Scientist: The target is the ribosome hibernation promoting factor from Paenibacillus: MKLIVHGKNVTVTPALQEYVERKLGRLESWFEEACDMHVTLSVQGHKQLHVAEVMMTCKGIVLRAEEKRDDMYASIDVVADKLERQTHKFKDKIKQRLRHQTGIKAHLFENVEPLNRENESPFELARMKTVPNKPEDIEEAILQMNMLDHNFHLFFNRDSNKTELVYRRNDGTYGLITTA

The starting design is a 76-residue minibinder: SPSLYEEFMEAMADLAAKDDESEYEEFMVAERVLFDQDIAQAGSEEERRRYRREGREARREMRRRWEEAQRRKAAQ

Predicted complex (target, then binder):
Amino acid sequence: MKLIVHGKNVTVTPALQEYVERKLGRLESWFEEACDMHVTLSVQGHKQLHVAEVMMTCKGIVLRAEEKRDDMYASIDVVADKLERQTHKFKDKIKQRLRHQTGIKAHLFENVEPLNRENESPFELARMKTVPNKPEDIEEAILQMNMLDHNFHLFFNRDSNKTELVYRRNDGTYGLITTA
Amino acid sequence: SPSLYEEFMEAMADLAAKDDESEYEEFMVAERVLFDQDIAQAGSEEERRRYRREGREARREMRRRWEEAQRRKAAQ
């Protein structure tokens, strides 16, 4: 396992580093393979919320979660629990993707950029999201949205041959926005 | 079936509750993409003009709702 903990306007003490390693290290056994984990710890907003963001990459599959709490240790606890629930909830589909990976699928997942990396272009990018060129069906699009912990996902639907959008509803169901 | 305008208004209610400006800005881009797709696939100039107008109205209304939600949160 390769774990990188980055503090944005937050000092990552040895105690904090160890806590992150302990809480997140268990997730790697789930994939039975080596994973790269990028953790960004920050304090954001006028309320000084402590934000923990985790991006985990295992053989081209990307999982992401983010939590904001009034305490950094609480944020780390909750984001670790969220990632564990995401992997349990979708475990069969995740394992199916790992067994059926092609260069195309691996390439698409490798295009997901870390949220906190420094911008290397003439424009400052606060968030980068690569829209895959690969067609998906609705089930795959929902899985991708949930694995990245996004509230919506724009995708090219291979069944309808057009761009559509899936999103999370507040009642725990999903919505689809499509065109005529 | 609901129009694209109606679908975006429904989704906007869920998004506004999340208080994430970066995600809101990405959602506005996604709205443009879907309306541009309708415009490109329209069968007549009248349809294209309608989709353009509806897209502008959707973006205006989404911004209004986002701003209202932010004012409500700031008042709390």
């Amino acid at each position: 396992m390769k774990l990188i903990v980055h503090g944005k306007n937050v000092t990552v003490t040895p105690a904090l580093q160890e806590y992150v390693e302990r809480k997140l290290g268990r997730l790697e056994s789930w994939f039975e393979e080596a994973c790269d984990m990028h953790v960004t710890l920050s304090v954001q907003g006028h309320k000084q919320l402590h934000v923990a963001e985790v991006m985990m990459t295992c053989k081209g599959i990307v999982l992401r979660a983010e939590e904001k709490r009034d305490d950094m240790y609480a944020s780390i606890d909750v984001v670790a629990d969220k990632l564990e629930r995401q992997t349990h909830k979708f475990k069969d589909k995740i394992k199916q993707r790992l067994r059926h990976q092609t260069g195309i699928k691996a390439h698409l997942f490798e295009n997901v950029e870390p949220l906190n990396r420094e911008n290397e272009s003439p424009f400052e990018l606060a968030r980068m999201k690569t829209v895959p060129n690969k067609p998906e069906d609705i089930e795959e699009a929902i899985l991708q949205m949930n694995m990245l912990d996004h509230n919506f996902h724009l995708f090219f639907n291979r069944d309808s041959n057009k761009t559509e959008l899936v999103y999370r509803r507040n009642d725990g169901t999903y919505g689809l926005i499509t065109t005529a | 079936s609901p129009s694209l305008y109606e679908e975006f208004m429904e989704a906007m209610a869920d998004l506004a509750a999340k208080d994430d400006e970066s995600e809101y800005e990405e959602f506005m881009v996604a709205e443009r993409v879907l309306f541009d797709q309708d415009i490109a696939q329209a069968g007549s100039e009248e349809e294209r003009r309608r989709y353009r107008r509806e897209g502008r109205e959707a973006r205006r209304e989404m911004r209004r709702r986002w701003e209202e939600a932010q004012r409500r949160k700031a008042a709390q």

Where do the two meet?

Colleague: Mostly on the target's strands, where F152, L154, L165, Y167 and I177 form a largely hydrophobic surface. The binder's first helix runs past target residues I177, Y167, R169 and N170. Its second helix covers F152, L165, L154 and T163, and both reach the target's T179. All structures here are predicted, and every binding outcome is computed from their interfaces rather than measured.

Scientist: Take the starting design as the current lead, and compare each trial with whichever design leads at the time. What does F27→V, in the binder's second helix, do?

Colleague: Predicted affinity decreases sharply. The phenylalanine rests against the target's F152 and L165, and with valine the binder cannot be placed reliably. Valine is probably too short to fill that hydrophobic space.

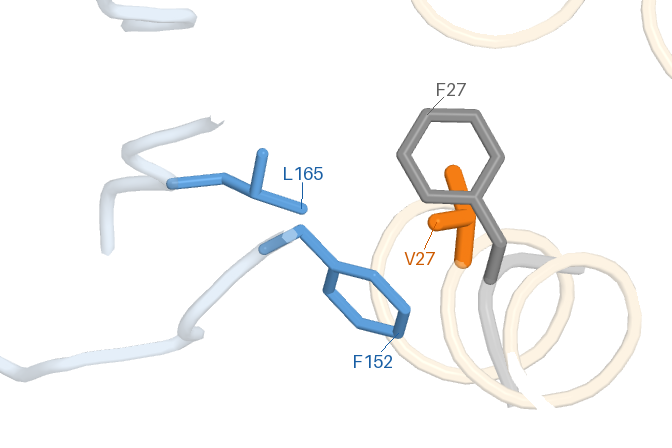
F27→V laid onto the earlier pose, with the old side chain gray, the new one orange, and target residues F152 and L165 blue. In every panel, a dashed line is a polar contact in that particular model; the description keeps to bonds found in a majority of the models.

Scientist: What about D38→Q, farther along that helix?

Colleague: The modelled interaction gets stronger, and this becomes the current lead. Either side chain lies against the target's T179, but binder Q41 gains a hydrogen bond to that threonine while binder L4 loses touch with it. A neutral amide may suit the area near the target's C-terminus better than a negative charge.

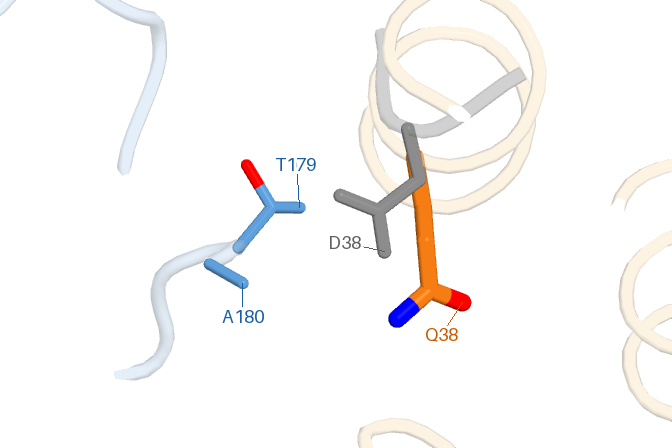
D38→Q beside target residues T179 and A180.

Scientist: How does F27→Y fare on that lead?

Colleague: It is predicted to impair binding severely. Where phenylalanine meets the target's F152 and L165, tyrosine yields no dependable binding arrangement. It adds only a hydroxyl, so the likely cost is crowding or burying a polar group in a hydrophobic spot.

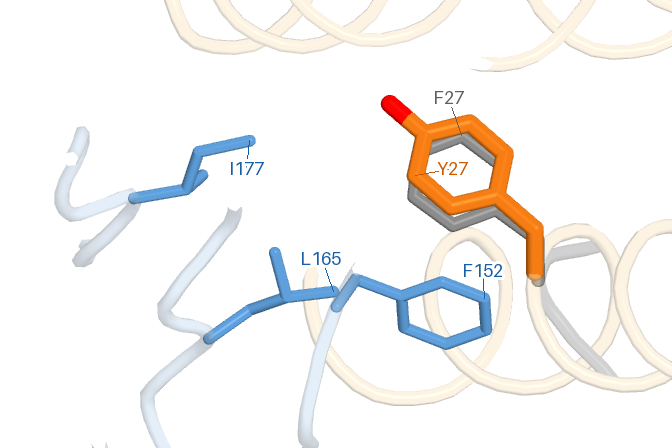
F27→Y with target residues F152, L165 and I177.

Scientist: And E7→Q, in the first helix?

Colleague: Predicted affinity increases, so the change joins D38→Q in the current lead. Glutamine keeps the contact with the target's I177 and adds a hydrogen bond to the backbone of T178. Its amide can donate a hydrogen bond, which glutamate cannot, and that plausibly explains the gain. Meanwhile, binder L4 returns to T179, and binder Q41 loses its bond there.

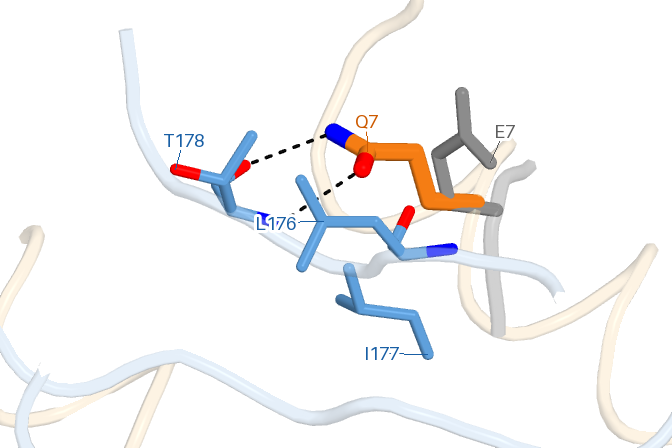
E7→Q next to target residues L176, I177 and T178.

Scientist: What happens with E26→M, in the second helix?

Colleague: Predicted binding is about the same, and the lead keeps E26. The glutamate touches the target's F152 and forms a salt bridge with R127. Methionine stays on F152 and trades R127 for the target's A126, perhaps an even exchange.

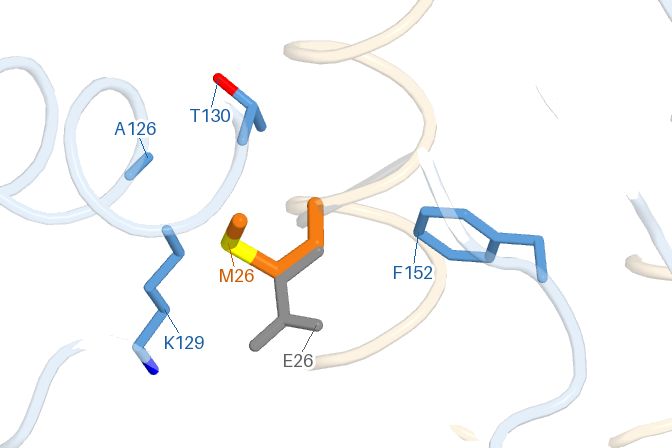
E26→M in the new pose, with target residues A126, K129, T130 and F152.

Scientist: Back in the first helix, what does Q7→W do?

Colleague: The modelled interaction gets much weaker. Tryptophan still meets the target's I177, but the backbone hydrogen bond to T178 disappears, although binder Q41 regains its bond to T179. Glutamate also lacks the T178 bond, so the ring's bulk may add a penalty of its own.

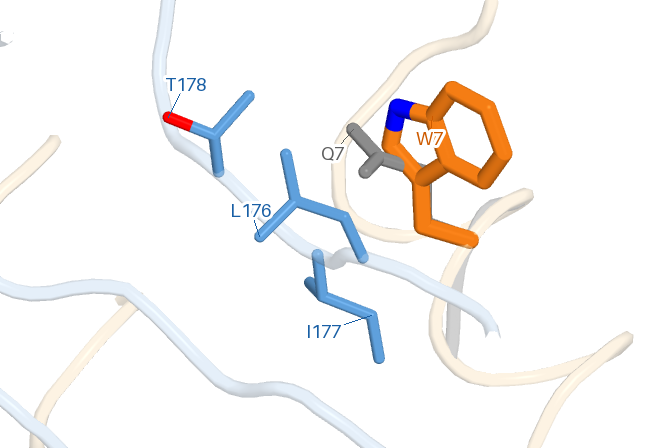
Q7→W in the new pose, near target residues L176, I177 and T178.

Scientist: And D14→W, two turns farther on?

Colleague: Predicted affinity decreases. Aspartate hydrogen-bonds to both the side chain and backbone of the target's N170. Tryptophan lies against Y167, R169 and N170 but makes neither bond, and binder K18 loses contact with N151. The larger surface apparently cannot replace well-placed polar contacts.

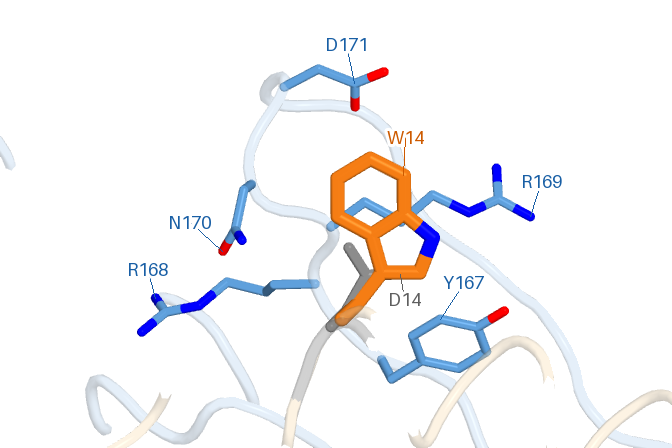
D14→W in the new pose, alongside target residues Y167 through D171.

Scientist: What comes of E23→Q, early in the second helix?

Colleague: Predicted affinity holds steady, so the lead stands. Glutamine preserves the hydrogen bonds to the side chain and backbone of the target's N151, suggesting that they need no charge. Its contact with F152 goes, while binder Q37 gains a bond to T163.

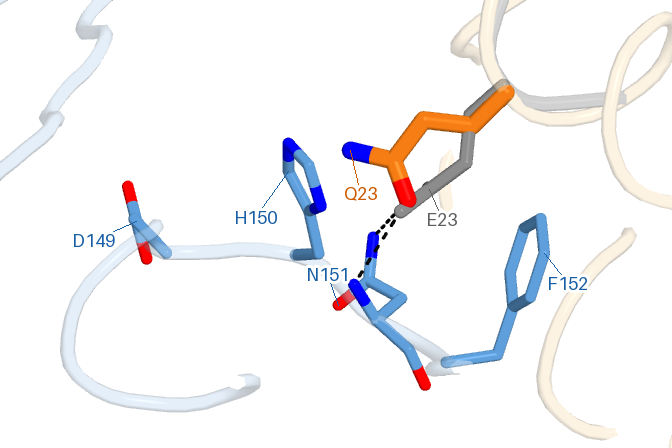
E23→Q in the new pose, with target residues D149, H150, N151 and F152.

Scientist: How about the same substitution a turn later, E26→Q?

Colleague: There is no appreciable shift in predicted binding, and E26 stays. Glutamine touches the target's F152 but gives up the salt bridge to R127. Together with the methionine trial, this suggests that the bridge contributes little overall.

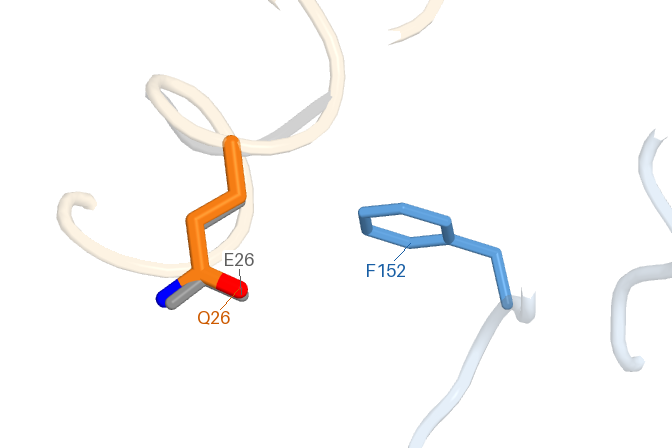
E26→Q in the new pose, beside target residue F152.

Scientist: What does F27→I give?

Colleague: The modelled interaction is about as strong as before, and the lead retains F27. Isoleucine reaches the target's F152 but not L165, while binder L15 picks up N151. Being one carbon larger than valine and lacking tyrosine's hydroxyl, it may fill just enough space with nonpolar atoms.

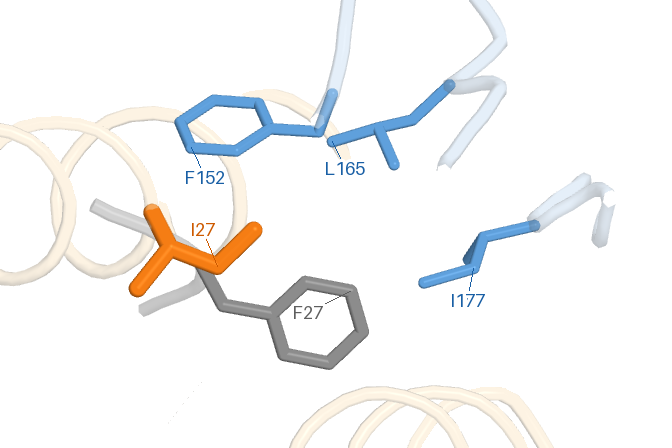
F27→I among target residues F152, L165 and I177.

Scientist: And A11→I, in the middle of the first helix?

Colleague: That is predicted to impair binding. Both residues touch the target's Y167, but the contacts around them shift. Binder Q7 loses its bond to T178, L4 leaves T179, and F8 moves from I177 to L165. New links from binder K18 to the target's D149 backbone and from binder D20 to the target's R64 do not compensate. The larger side chain probably pushes the helix out of position.

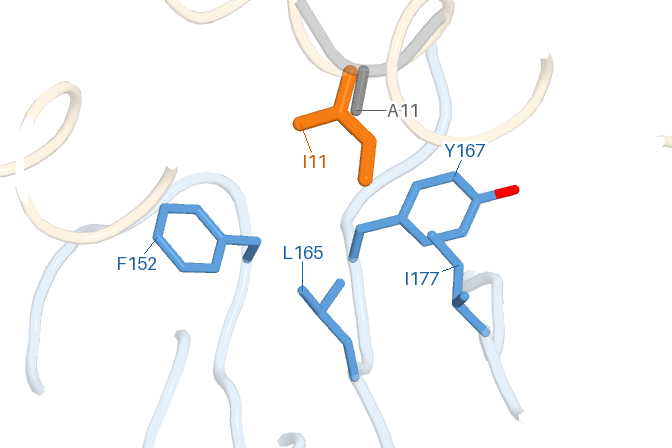
A11→I in the new pose, with target residues F152, L165, Y167 and I177.

Scientist: What about D19→L, in the loop between those helices?

Colleague: Predicted affinity increases, and the current lead now carries this change with D38→Q + E7→Q. Aspartate has no consistent partner, whereas leucine settles against the target's F152. Binder L15 also gains Y167, although binder E23 loses most of its contact with N151 and F152. Leucine seems to extend the hydrophobic cover over that aromatic ring.

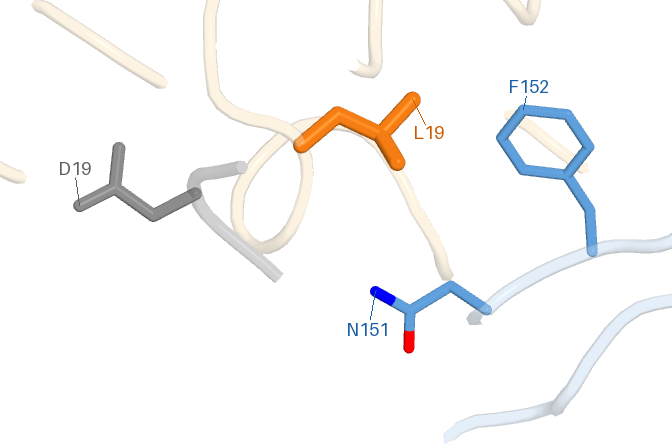
D19→L in the new pose, near target residues N151 and F152.

Scientist: How does A40→T, late in the second helix, compare?

Colleague: It leaves predicted binding essentially unchanged and is not kept. Neither residue makes a lasting contact with the target, which fits the lack of effect.

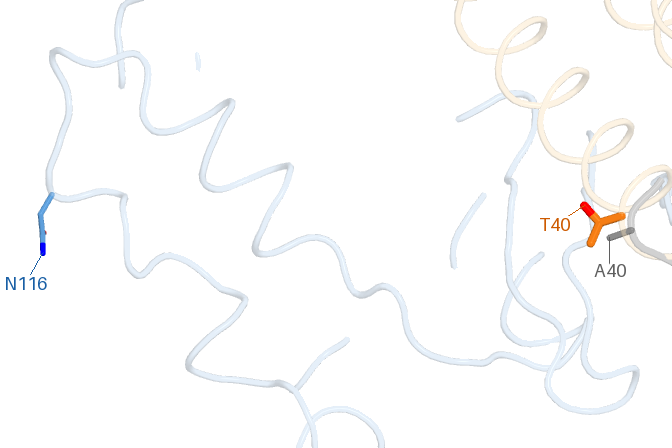
A40→T with target residue N116.

Scientist: And E10→D, in the first helix?

Colleague: Predicted affinity stays level, so E10 remains. Glutamate forms a salt bridge with the target's R169, while the shorter aspartate loses it and only grazes Y167. Exposed salt bridges often add little because water competes for both charges, which may apply here.

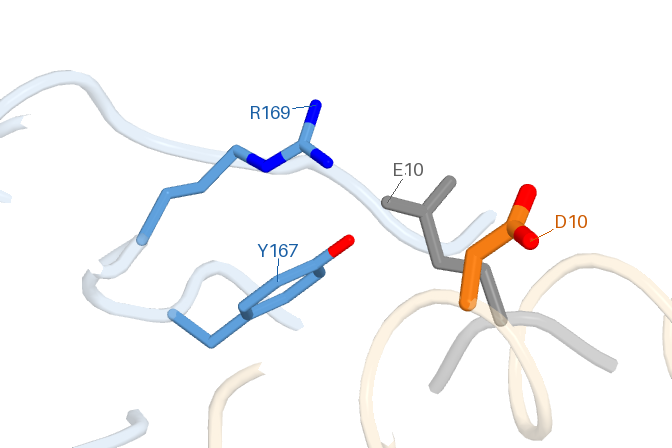
E10→D beside target residues Y167 and R169.

Scientist: What does E23→D do in the second helix?

Colleague: The modelled interaction is much the same, and the lead is unchanged. In this lead, E23 only brushes the target's N151 and F152, and aspartate brushes F152 alone. There is probably little to lose.

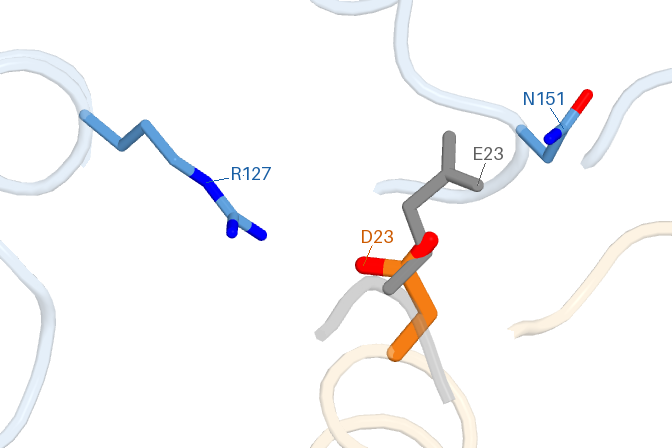
E23→D with target residues R127 and N151.

Scientist: What about Q37→S, farther down that helix?

Colleague: It makes no clear difference to predicted affinity, and Q37 stays. Glutamine lies against the target's K162 and T163 and hydrogen-bonds to the T163 backbone and to T179. Serine maintains none of this, so the contacts do not explain the result.

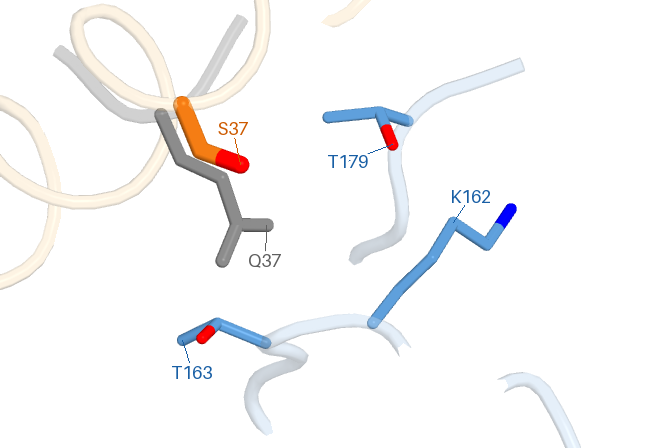
Q37→S near target residues K162, T163 and T179.

Scientist: How does V29→W, in the same helix, turn out?

Colleague: Predicted binding is comparable, so the change is not carried forward. Valine hardly reaches the target's R127, while tryptophan spreads over K129, T130 and L154. That extra contact may be too peripheral to matter.

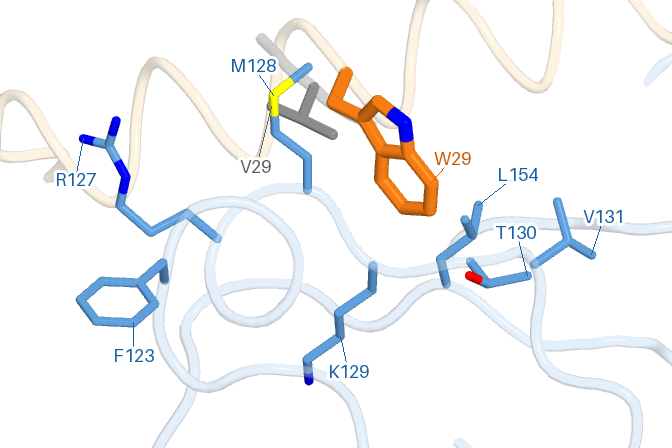
V29→W with target residues including R127, K129, T130 and L154.

Scientist: And F27→M?

Colleague: Predicted affinity is about equal, and F27 remains. Methionine keeps the contact with the target's F152 and loses L165, as isoleucine does. The position appears to need a sufficiently large nonpolar side chain, though not necessarily a ring.

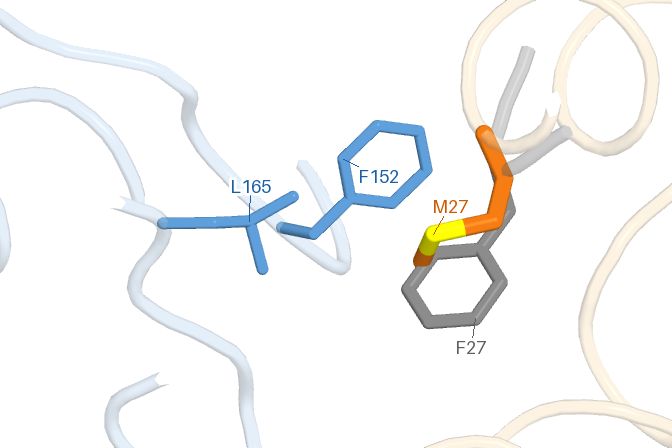
F27→M beside target residues F152 and L165.

Scientist: Which design ranks best overall?

Colleague: The one carrying E7→Q + D19→L + D38→Q. Its predicted binding is far stronger than the starting design's, and its interface is modelled with confidence. Its sequence is: SPSLYEQFMEAMADLAAKLDESEYEEFMVAERVLFDQQIAQAGSEEERRRYRREGREARREMRRRWEEAQRRKAAQ

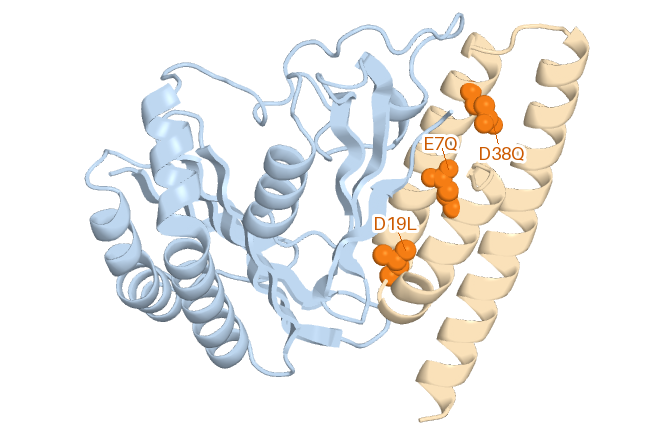
The whole final complex, with the target pale blue, the binder pale orange, and side chains that differ from the start as orange spheres.

Scientist: So what does this target want from a binder?

Colleague: The predictions favor hydrophobic cover over its strands, with particular polar contacts around the edge. Binder position 27 needs a sizeable nonpolar side chain against the target's F152: phenylalanine, isoleucine and methionine all serve. Leucine at loop position 19 adds to that cover. Binder F8, A30, V33 and L34 cover the target's I177 and L154, though no trial tests them.

At the edge, the predictions favor glutamine at binder position 7, bonding to the target's T178 backbone, and aspartate at 14, bonding to N170. They prefer glutamine to aspartate at 38, beside T179, and a small alanine at 11, against Y167.

They argue against valine or tyrosine at 27, tryptophan at 7 or 14, and isoleucine at 11. Binder positions 10, 23, 26, 29, 37 and 40 tolerate the changes tried, so a contact gained or lost there need not alter predicted affinity.